Mutating a nanobody against a peptidoglycan-binding lysin domain

The target was a peptidoglycan-binding lysin domain protein from Bacillota: MSMLSFRKFPFKHSVPCPSGIYWEVSPGDTLYLIAKKLNIPLKKLLAANPDVDPRNLQIGSKICIPKVD

The starting nanobody, numbered sequentially along its chain: QVQLQESGGGLVQAGGSLRLSCATSTHISSFKGMAWFRQAPGKEREFVAVLYVEDDVPDYANSVKNRFTISRDNAKNTVYLQMNSLKPEDTAVYYCAASKNYGNFFDAGDYDNWGQGTQVTVSS

All structures and outcomes here came from computer prediction, not from experiments.

The first design changed D to S at position 56 and Y to G at position 102, and predicted binding was sharply reduced against the starting reference. In the binder, D56 of CDR2 had only grazed target K43, while Y102 of CDR3 had rested against target Y32 and K36. The variant had no reliable pose, and neither mutation could be blamed alone.

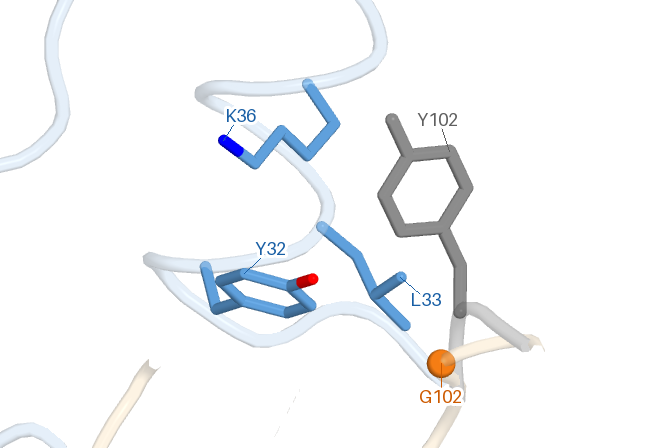
Y to G at position 102, laid onto the earlier pose, with the old side chain gray, the new one orange and target Y32, L33 and K36 blue. In every panel, a dashed line is a polar contact in that particular model; only those that persist from model to model count as bonds in the text.

Changing Y to N at position 102 alone also ranked worse. The model could not place this binder with confidence, suggesting that a small, neutral amide did not replace what the ring had offered target Y32 and K36.

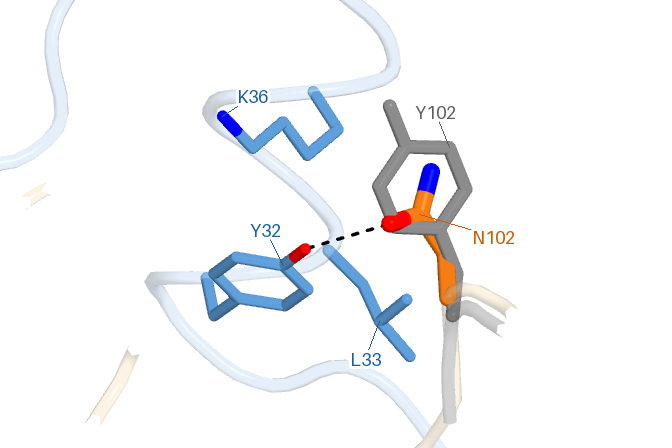
Y to N at position 102, with target Y32, L33 and K36.

Next came D to S at position 55 with N to R at position 104, which was predicted to diminish binding greatly. Binder D55 had formed a salt bridge with target K36 and leaned on L42, while binder N104 had touched target T30. No clear pose emerged. Serine cannot keep a salt bridge, though the bulky arginine may also have contributed.

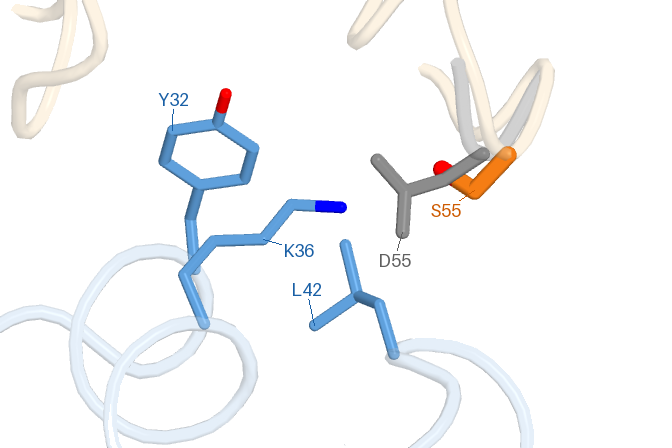
D to S at position 55, laid onto the earlier pose, with target Y32, K36 and L42.

With F to Y at position 105, the modelled interface deteriorated. This CDR3 phenylalanine had packed against target Y32, and adding a hydroxyl left the pose uncertain. The site may have had little room for anything more than the plain ring.

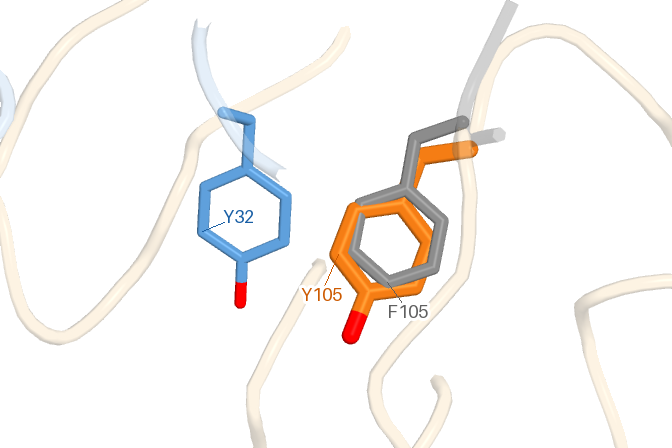
F to Y at position 105, with target Y32.

Mutating D to E at position 59 improved predicted binding. The CDR2 aspartate had scarcely reached target loop residues P54 and R55, whereas glutamate settled against P54. Its extra methylene probably supplied the reach while preserving the charge. This design became the reference.

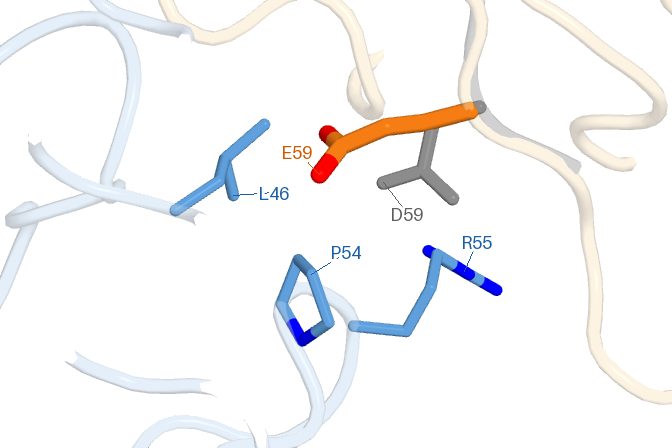
D to E at position 59, with target L46, P54 and R55.

G to V at position 103 ranked far worse. The CDR3 glycine had only brushed Y32 and L33 on a target helix, and the valine design lacked a dependable pose. Such faint contacts did not explain the drop.

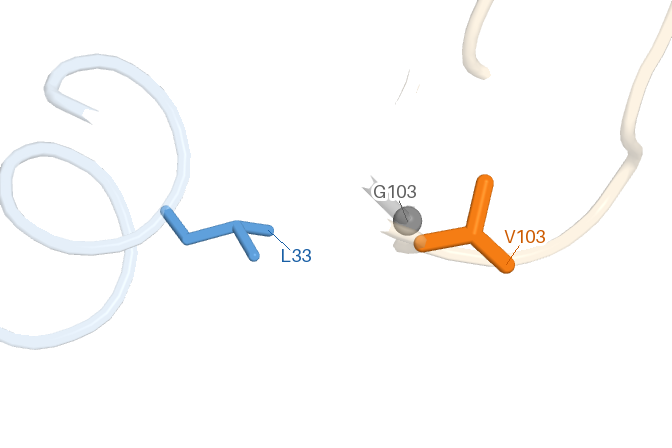
G to V at position 103, with target L33.

Replacing Y with S at position 52 was expected to reduce affinity substantially. The CDR2 tyrosine had lain against the target's helical residues Y32 and L42. Serine was probably too small to cover this hydrophobic patch, and no convincing complex was predicted.

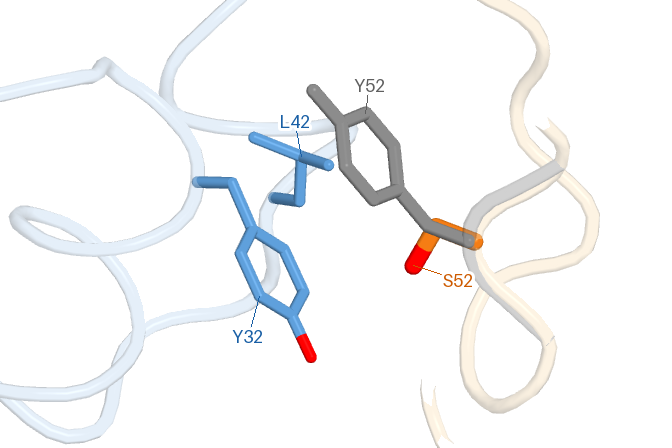
Y to S at position 52, laid onto the earlier pose, with target Y32 and L42.

For D to E at position 55, predicted binding was reduced. Glutamate kept the salt bridge with target K36 and the packing on L42, and even added contact with Y32. The contacts did not account for the loss, though the shorter aspartate may have bridged the gap more comfortably.

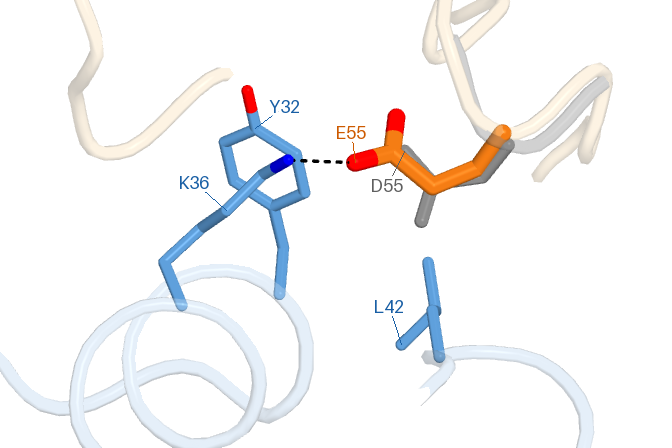
D to E at position 55, with target Y32, K36 and L42.

The design combining N to F at position 104 and F to N at position 106 ranked much worse. Both CDR3 residues had touched target T30, and binder F106 had also covered target P54 and R55. The pose became unreliable, so moving the ring along the loop apparently did not preserve its role, although the two effects could not be separated.

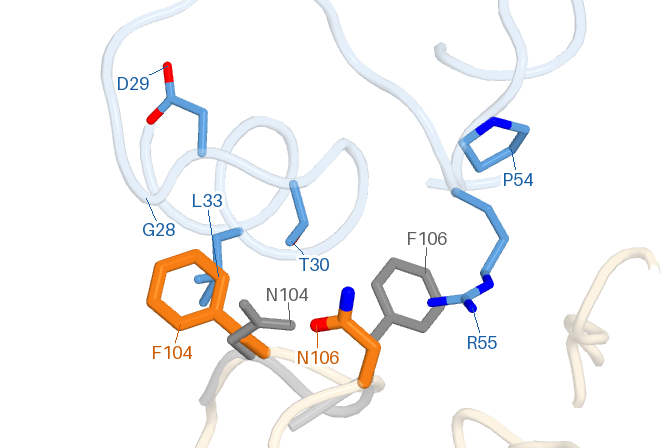
N to F at position 104 and F to N at position 106, laid onto the earlier pose, with target T30, P54 and R55 among the residues drawn.

E to R at position 59 together with Y to L at position 102 made the modelled interface deteriorate badly. The mutations reversed a charge beside target P54 and removed the ring facing target Y32 and K36. Repulsion from nearby target R55 was one possibility, but without a trustworthy pose the cause stayed open.

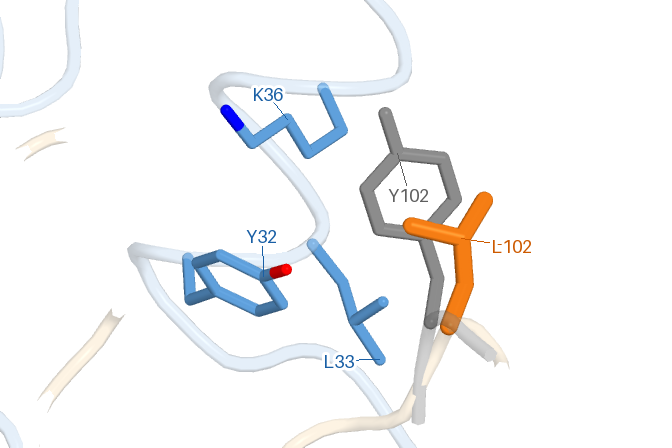
Y to L at position 102, laid onto the earlier pose, with target Y32, L33 and K36.

Pairing E to I at position 59 with N to L at position 104 was predicted to diminish binding steeply. Hydrophobic side chains replaced the polar ones that had met target P54 and T30, and the binder found no well-defined placement. Either or both may have been a poor fit for these target loops.

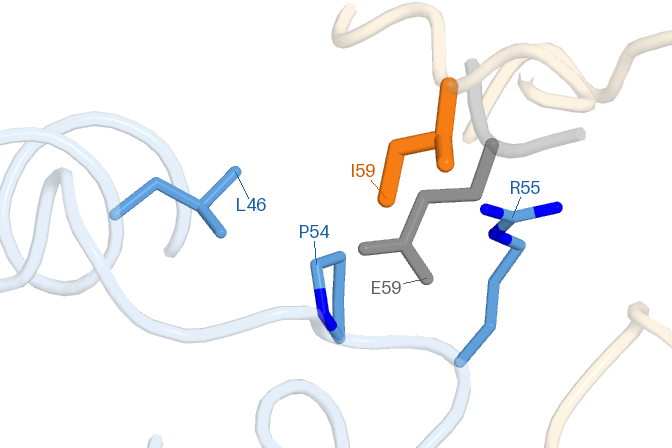
E to I at position 59, with target L46, P54 and R55.

G to D at position 103 was expected to reduce affinity. Like glycine, aspartate only skimmed target Y32 and L33, so the new charge gained no visible partner and the contacts offered no clear explanation.

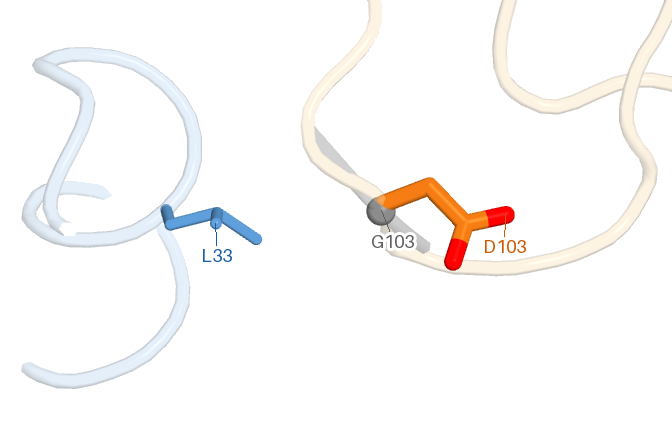
G to D at position 103, with target L33.

After F to W at position 105, predicted binding was heavily reduced. The packing against target Y32 gave way to an uncertain pose. Together with the tyrosine result, this suggested a snug site that disfavored larger aromatics.

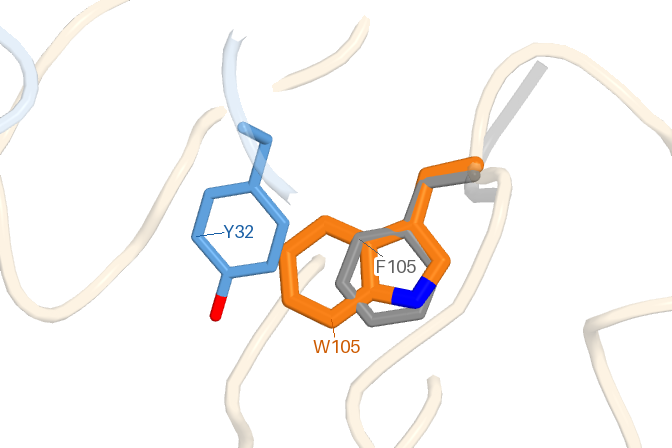
F to W at position 105, with target Y32.

P to T at position 58, made with Y to D at position 102, was predicted to boost binding. Neither residue at position 58 in CDR2 made lasting contact with the target. At position 102, aspartate gave up the tyrosine's contact with target K36 but packed against Y32 and formed a hydrogen bond to it. A carboxylate may have suited this partner better than the neutral amide tried earlier, but threonine could also have helped by reshaping CDR2. Both mutations entered the reference.

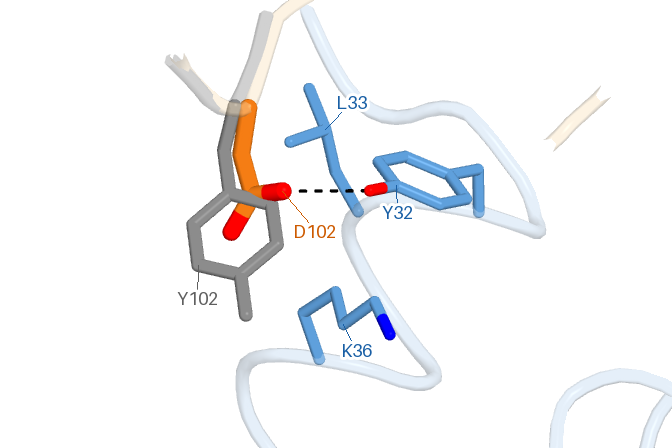
Y to D at position 102, with target Y32, L33 and K36.

F to Y at position 105, retried on this reference, ranked worse. The ring still lay against target Y32, but binder D55 lost its salt bridge with target K36. The added hydroxyl may have shifted the fit enough to disturb that pairing.

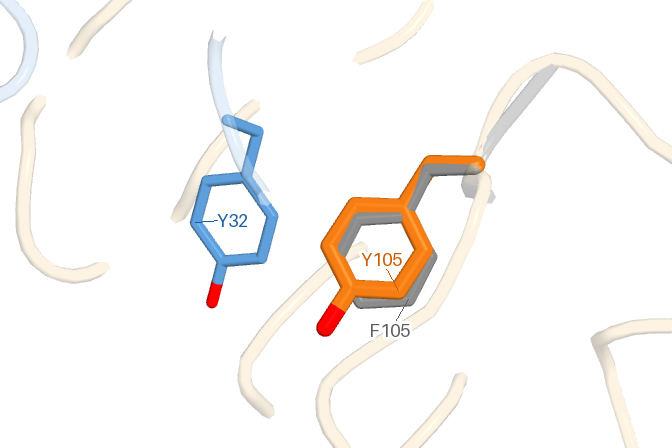
F to Y at position 105, with target Y32.

G to V at position 103 was also retried, and the modelled interface improved. Valine touched target Y32 and L33 as lightly as glycine had, so contacts did not explain the gain. The same mutation had ranked far worse before positions 58 and 102 changed, suggesting that its effect depended on the surrounding loops. It was kept in the reference.

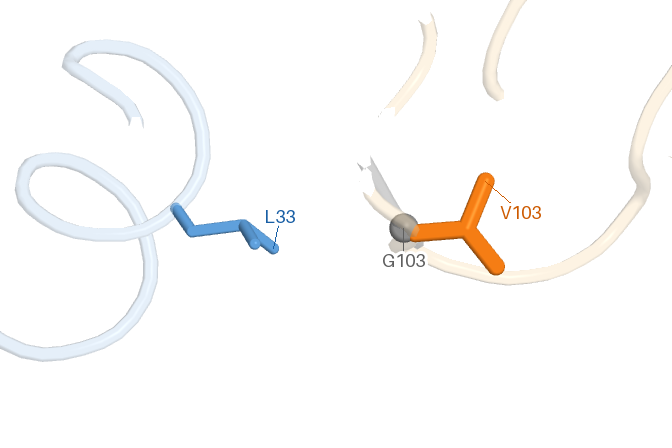
G to V at position 103, with target L33.

F to L at position 106 was expected to reduce affinity severely. Phenylalanine had spanned target T30, P54 and R55, whereas leucine reached only R55. Hydrophobicity alone seemed insufficient without the broad, flat ring.

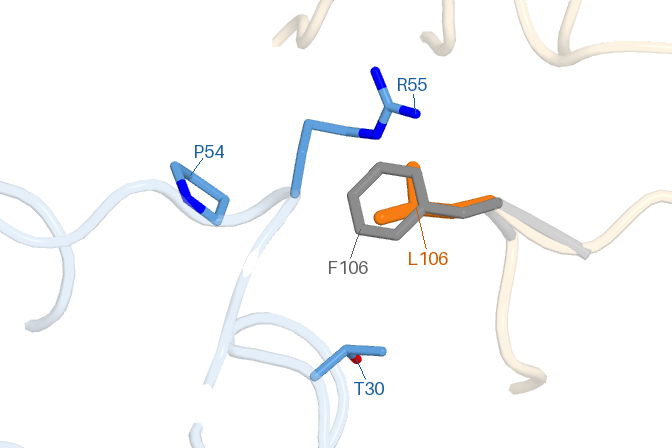
F to L at position 106, with target T30, P54 and R55.

The best design overall carried P to T at position 58, D to E at position 59, Y to D at position 102 and G to V at position 103. It ranked far better than the start and had a confidently predicted interface.

Its sequence was: QVQLQESGGGLVQAGGSLRLSCATSTHISSFKGMAWFRQAPGKEREFVAVLYVEDDVTEYANSVKNRFTISRDNAKNTVYLQMNSLKPEDTAVYYCAASKNDVNFFDAGDYDNWGQGTQVTVSS

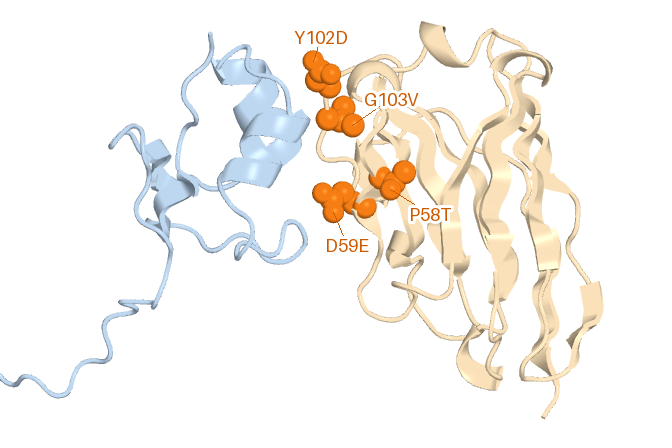
The whole final complex, with the target pale blue, the binder pale orange and the side chains that differ from the start as orange spheres.

On the target's helices, the predictions favored surrounding Y32 with a large ring at binder position 52, which also covered L42, a phenylalanine at 105 and a hydrogen-bonding aspartate at 102, the last tested only alongside T58. Target K36 paired with the binder's acidic E54 and D55, with aspartate preferred to glutamate at 55. Binder V57 packed against target L42 and K43.

On the target's loops, the predictions favored a phenylalanine at binder position 106 across T30, P54 and R55, and a glutamate at 59 long enough to reach P54, while framework F47 rested on target R55. They argued against shrinking the side chains at 52 or 106, enlarging the ring at 105 or placing aspartate at 103 beside Y102. Valine at 103 was favored only once T58 and D102 were in place.